A binder for this site had to solve a mixed chemical problem: covering a largely helical surface of aliphatic and aromatic side chains while accommodating the charged ones among them. The target was a pyruvate:ferredoxin oxidoreductase core domain-containing protein from Thermoprotei, and the binder was a nanobody, numbered here sequentially along its chain. Every structure and binding effect described is a computed estimate, presumably reasonable but never measured.

Target sequence: MTGLTHDERGYPNLTKEASWKLVTRLVRKIRENARKIAQWDEMYIDDSKIIVIAYGSVSGSAKKAIRIAREKGIKVGLFRPRIAWPFPVWRIEELDSRNSIDAFIVVEVNMGQIYHVVKEYVKNAKVVHVPYAPGYLPEPEYILSHIEKSYSG

Starting nanobody: QVQLQESGGGLVQAGGSLRLSCTASGRISGIIAVGWFRQAPGKEREFVATVAWREDETDYADSVKGRFTISRDNAKNTVYLQMNSLKPEDTAVYYCAAARLNLYTGSEVKYYWGQGTQVTVSS

Computed backbone of the complex, before any changes:
């Protein structure tokens, strides 16, 4: 049984905006509002060479890992979205454009939704995915190991 | 990847009803709308109906307004097309389609299609 998706085959004219007006309206709405509604926090970002991206309850583990790493002299900071959507890609692009960031470390539950967005928009730094299963938060030491690995290269 | 599976097609007499289902799986975060399109033999595919994935907004082709109703059950990741007062000209292969947007940037829409389900309306 072939597993071919329609993306591989393409259907001419099915993606025209005139034929699916709802999609056109929704895209415009999302684009116009994203900069207005995105919310995030930053910790130690100004002098960081490594940026940990963490959303939701795992941000506590990330903060502890970052504090320990900073005590060891590792220049790591936190980028913490307060809401998952919209994600402020413009800020990530700005940070990456500094050419001083070695890695973005995305600590995220299994599916890697934020990881894939970050990977798409980061051009200079490495992007590392640290996945975890639903209901099992990684310990700070696990996150710290990834910070140390990325910093010492 | 988004996979879409249609069901509910079949043969029905004019004036009758059918209910089509489309179940989405895979990377469904980022779907903003699901819709139904249809293609009769020798004709181009045409829009039938659509519903927003996270809102109650719907839209319908003029030829089906008042007869077809689209709805969704997000707990089951499923969209339904209730087709009433069917006419022979509704005979077609019906395709479910999903529009997926990178919600984090609002850029680049990708479209995903099911395999289609045959609806045949006899006179």
């Amino acid at each position: 049984m072939t597993g071919l998706t329609h993306d591989e085959r393409g259907y001419p004219n099915l993606t025209k905006e005139a034929s699916w007006k709802l999609v056109t309206r929704l895209v415009r709405k999302i684009r116009e509002n994203a900069r207005k509604i995105a919310q995030w926090d930053e910790m130690y970002i100004d002098d960081s060479k490594i940026i940990v991206i963490a959303y939701g309850s795992v941000s506590g583990s990330a903060k502890k890992a970052i504090r320990i790493a900073r005590e060891k002299g590792i220049k790591v900071g936190l980028f913490r979205p307060r809401i998952a959507w919209p994600f402020p890609v413009w800020r990530i692009e700005e940070l990456d454009s500094r050419n001083s960031i070695d890695a973005f470390i995305v600590v995220e539950v299994n599916m890697g939704q934020i990881y894939h967005v970050v990977k798409e928009y980061v051009k200079n730094a490495k992007v590392v995915h640290v996945p975890y299963a639903p209901g099992y938060l990684p310990e700070p030491e696990y996150i710290l190991s990834h910070i140390e690995k990325s910093y010492s290269g | 990847q988004v996979q879409l599976q249609e069901s509910g097609g079949g043969l029905v007499q004019a004036g009758g009803s059918l209910r089509l289902s489309c179940t989405a799986s895979g990377r469904i975060s980022g779907i903003i709308a699901v819709g139904w399109f249809r293609q009769a033999p020798g004709k181009e595919r045409e829009f039938v109906a659509t519903v927003a994935w996270r809102e109650d907004e719907t839209d319908y082709a003029d030829s089906v307004k008042g007869r077809f109703t689209i709805s969704r059950d997000n707990a089951k990741n499923t969209v339904y097309l209730q087709m009433n007062s069917l006419k022979p000209e509704d005979t077609a292969v019906y395709y479910c389609a999903a529009a997926r947007l990178n919600l984090y940037t609002g850029s680049e829409v990708k479209y995903y299609w099911g395999q289609g389900t045959q609806v045949t309306v006899s006179s």

In the starting model, the nanobody's F37, T50, A97, A99 and Y111 gathered around target W20. Its CDR2 glutamates faced target R25 and K29, while CDR3 stretched toward target R31, V89 and Y121. Each variant was built on the current lead, initially this design.

The first replacement, G35N, changed a CDR1 glycine that grazed target W20. When binding was assessed, the variant was predicted to bind less strongly than the current lead. It had no reliable pose, suggesting little room for a polar side chain beside the tryptophan ring.

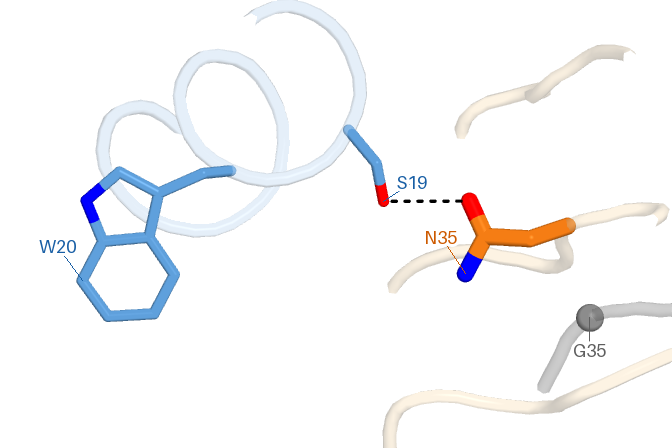
G35N near target S19 and W20, with the old side chain gray, the new one orange and target residues blue. Throughout, dashed lines are the polar contacts of just the one model drawn; the description keeps to bonds found in a majority of the models.

R27H/N102T changed a CDR1 arginine without stable contacts and a CDR3 asparagine that brushed target V117, E120 and Y121. With this pair, the binder was expected to track the current lead closely, and the lead stayed. The pose shifted, H27 remained unengaged and T102 just reached target W85, so neither position seemed to contribute much.

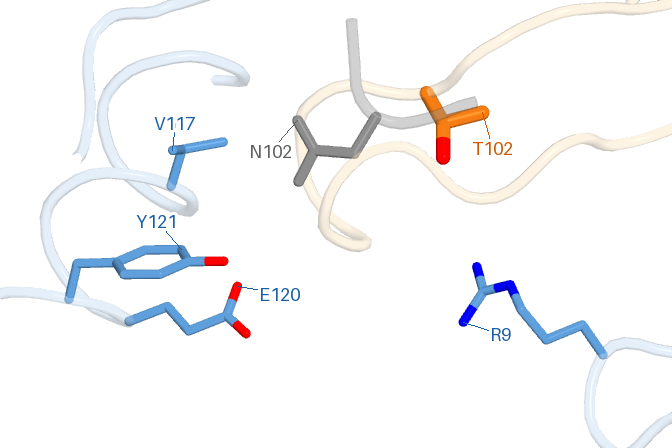
N102T with target R9, V117, E120 and Y121.

In S29F/L103Y, the CDR1 serine had no lasting contact and the CDR3 leucine skimmed target I30. Predicted binding was preserved, and the pair was not kept. F29 found no partner. Y103 settled against target I30, but the binder's V109 left target V23, perhaps cancelling the gain.

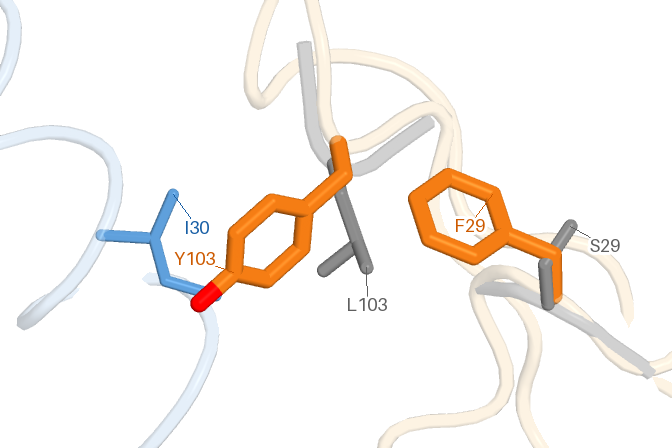
L103Y/S29F and target I30, with the old binder overlaid on the new pose.

T50F/L103W revisited that leucine and replaced a CDR2 threonine that hydrogen-bonded to target W20 and lay against both it and L22. This variant was predicted to bind more weakly than the current lead, and no dependable pose emerged. Phenylalanine cannot supply threonine's hydrogen bond, although either large ring could have been responsible.

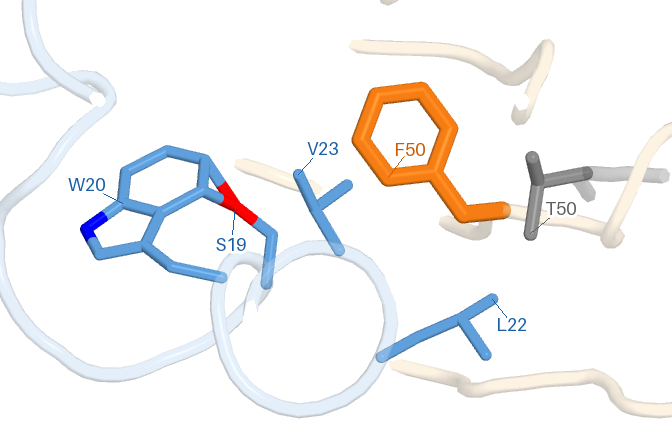
T50F beside target S19, W20, L22 and V23.

G106A/S107R altered two CDR3 neighbors: the glycine's backbone hydrogen-bonded to target R31, and the serine to target Y121. With both included, the binder was expected to outbind the current lead, and it took over that role. A106 kept the backbone bond and added packing against R31. R107 lay along Y121, bonded to R31 through its backbone and formed a salt bridge with target E93. Arginine's reach and charge plausibly helped, as may new hydrogen bonds from the binder's Y104 and E108 to target F87 and Y121, respectively.

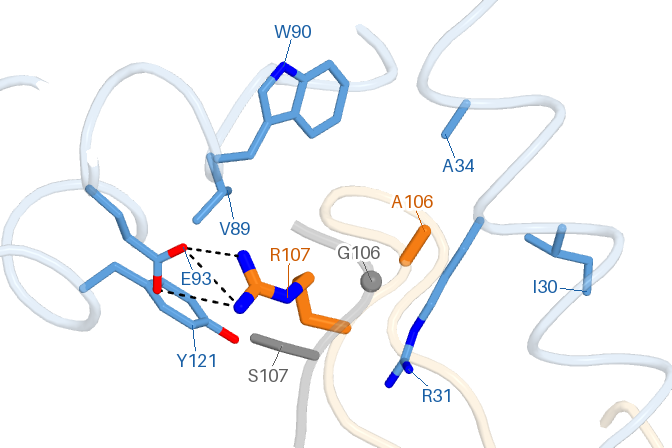
S107R/G106A among target I30, R31, A34, V89, W90, E93 and Y121.

L101E/V109Y replaced CDR3 residues resting on target I30 and V27, respectively. Predicted binding was diminished, and the placement became uncertain. Burying a carboxylate against isoleucine is usually costly, but the tyrosine might also have crowded the helix.

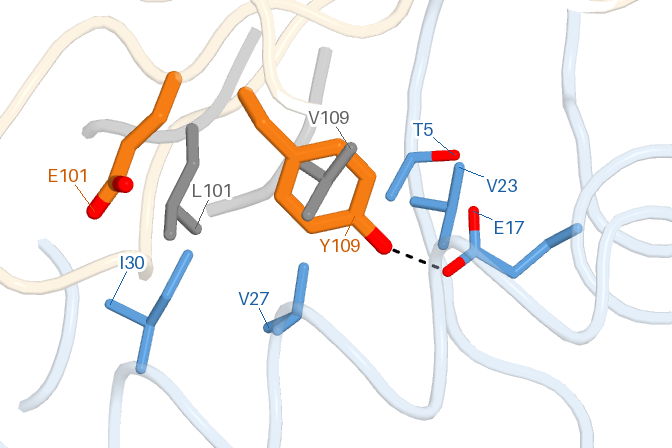
V109Y/L101E with target T5, E17, V23, V27 and I30.

G35D/T105A changed the glycine near target W20 and a CDR3 threonine packed against target V89 and V117. The variant was predicted to bind far less strongly than the current lead and had no trustworthy pose. Aspartate may have intruded much as asparagine had, with a charge besides, while alanine offered less packing surface.

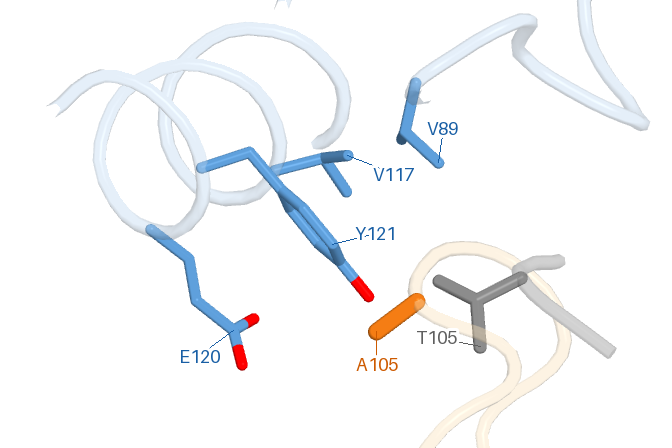
T105A near target V89, V117, E120 and Y121.

Y104I removed a CDR3 ring that touched target W85, F87, Q113 and V117; the residue also shared a backbone hydrogen bond with F87. The resulting binder was expected to match the current lead, which was retained. I104 lost the packing but kept the bond, suggesting that the backbone mattered more here than the ring.

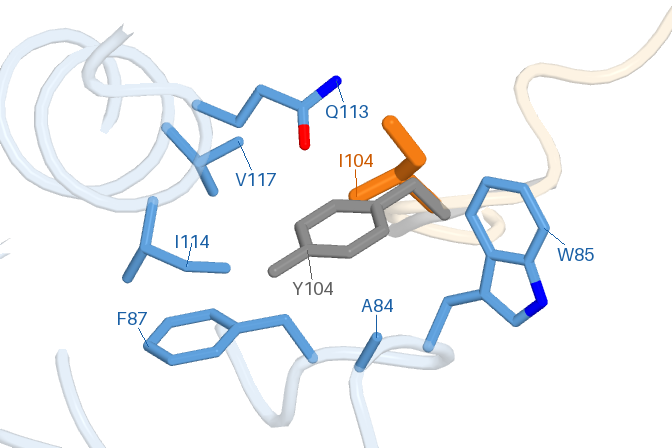
Y104I with target A84, W85, F87, Q113, I114 and V117.

A97W/A106D replaced two CDR3 alanines, the first against target W20 and the second packed on and backbone-bonded to target R31. Predicted binding fell sharply, leaving no credible pose. Tryptophan probably overfilled the space beside W20, and aspartate may have suited the nonpolar surface near R31 poorly; their effects could not be separated.

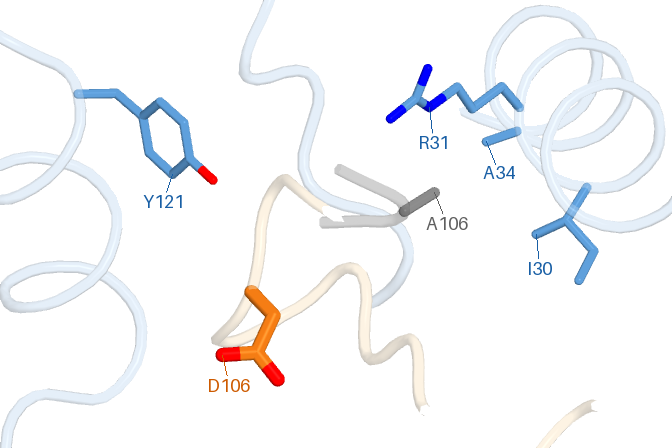
A106D overlaid on the earlier pose, with target I30, R31, A34 and Y121.

In L103V/Y111F, the leucine now touched target W85 and bonded to it through the backbone, while the CDR3 tyrosine contacted target E17, W20 and V23. The variant was predicted to bind about as strongly as the current lead and was set aside. V103 disengaged and F111 kept all three contacts, so the leucine and the tyrosine hydroxyl both appeared dispensable.

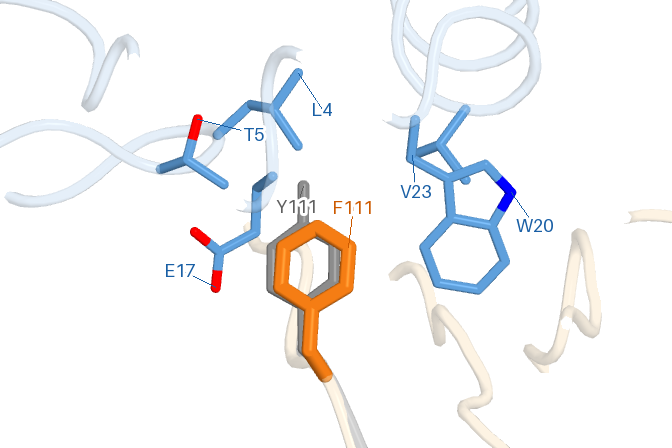
Y111F with target L4, T5, E17, W20 and V23.

A97V/L101Y enlarged the residues touching target W20 and I30, respectively. With these replacements, the binder was expected to underperform the current lead. Y101 packed against target V27 and I30 and hydrogen-bonded to R31, but V97 lost its hold on W20. Extra contacts thus did not guarantee improvement, and position 97 again seemed to prefer a small residue.

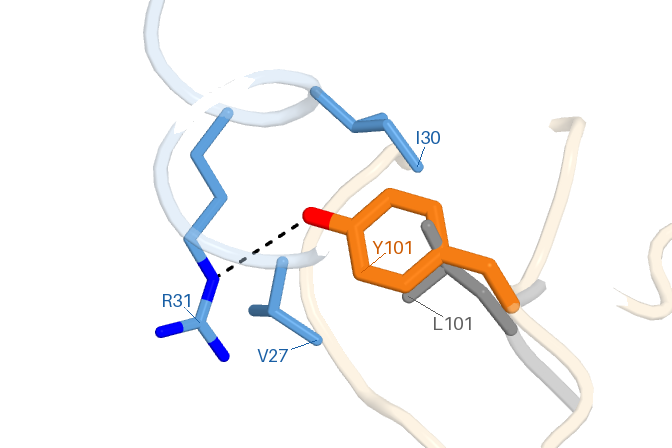
L101Y near target V27, I30 and R31.

L101I exchanged the leucine on target I30 for its isomer. Predicted binding was enhanced, making this the current lead. I101 still touched I30, and the contacts did not explain the gain; earlier branching of the side chain may have improved the fit or steadied the loop.

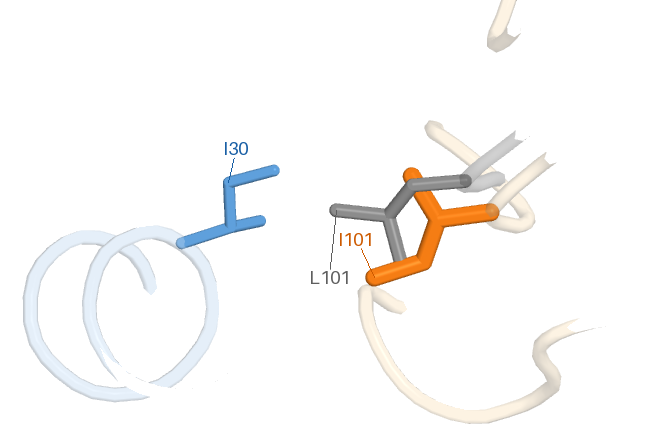
L101I beside target I30.

A106W/Y111T replaced the alanine backbone-bonded to target R31 and the tyrosine lying on target W20 and V23. This variant was predicted to bind more strongly than the current lead and succeeded it. W106 gave up the bond but spread across target I30, A34, I37 and P86, whereas T111 only grazed target T5 and W20. Covering that hydrophobic patch was the likelier benefit, although neither replacement was tried alone.

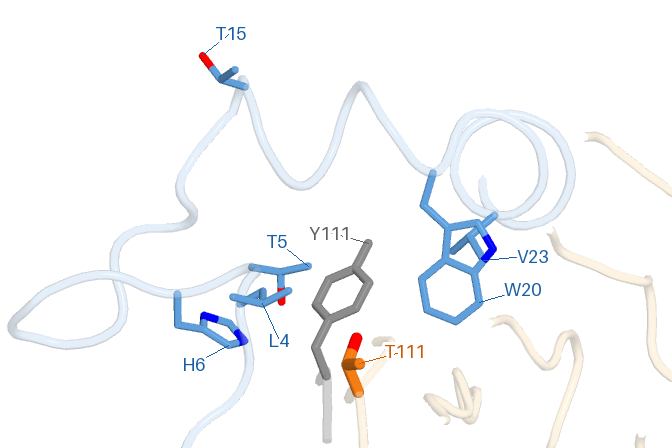
Y111T with target L4, T5, H6, T15, W20 and V23.

A99P/Y104R changed a CDR3 alanine on target W20 and V23, and the tyrosine contacting target W85, Q113, V117 and the F87 backbone. With the pair included, the binder was expected to outbind the current lead, and both were carried forward. The pose shifted, yet P99 and R104 kept the same partners. Proline may have stiffened the loop, but the contacts left the cause open.

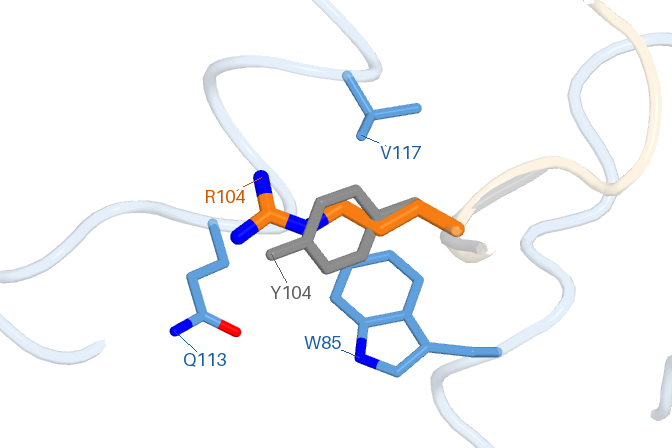
Y104R near target W85, Q113 and V117.

I32V/E55V replaced a CDR1 isoleucine lightly touching target V23, L26, V27 and I30, and a CDR2 glutamate salt-bridged to target R25 and K29. Predicted binding was greatly diminished, with no well-defined pose. Losing both salt bridges was a plausible cause, though shortening the isoleucine may have contributed.

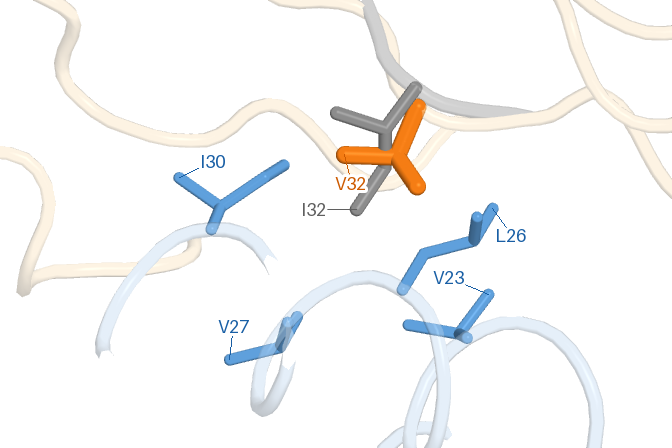
I32V overlaid on the earlier pose, with target V23, L26, V27 and I30.

The best design therefore carried A99P/L101I/Y104R/G106W/S107R/Y111T, all in CDR3. It was predicted to bind far better than the starting nanobody, through a confidently modelled interface.

Final nanobody: QVQLQESGGGLVQAGGSLRLSCTASGRISGIIAVGWFRQAPGKEREFVATVAWREDETDYADSVKGRFTISRDNAKNTVYLQMNSLKPEDTAVYYCAAPRINLRTWREVKTYWGQGTQVTVSS

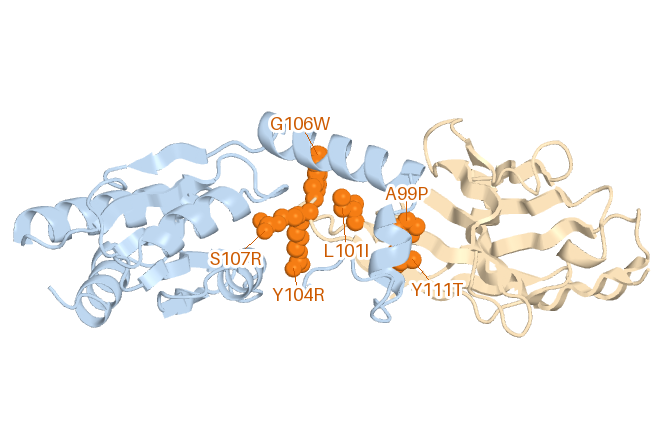
The whole final complex, with the target pale blue, the binder pale orange and side chains differing from the start as orange spheres.

For this target, the predictions favored a close fit around its W20, built from the binder's small G35 and A97, hydrogen-bonding T50, and nonpolar F37 and P99. They favored aliphatic residues at binder positions 101 and 109 against target I30 and V27, and a large aromatic at 106 over the patch around target A34 and I37. The preferred charges were complementary: binder E55 and E57 toward the basic R25/K29 patch, and binder R107 toward target E93. Binder position 104 accepted varied side chains while keeping its backbone bond to target F87, and T105 and E108 engaged target Y121. The changes to avoid, mostly inferred from paired replacements, were added bulk or polarity around target W20, acidic residues at binder positions 101 and 106, and removal of the charge at 55.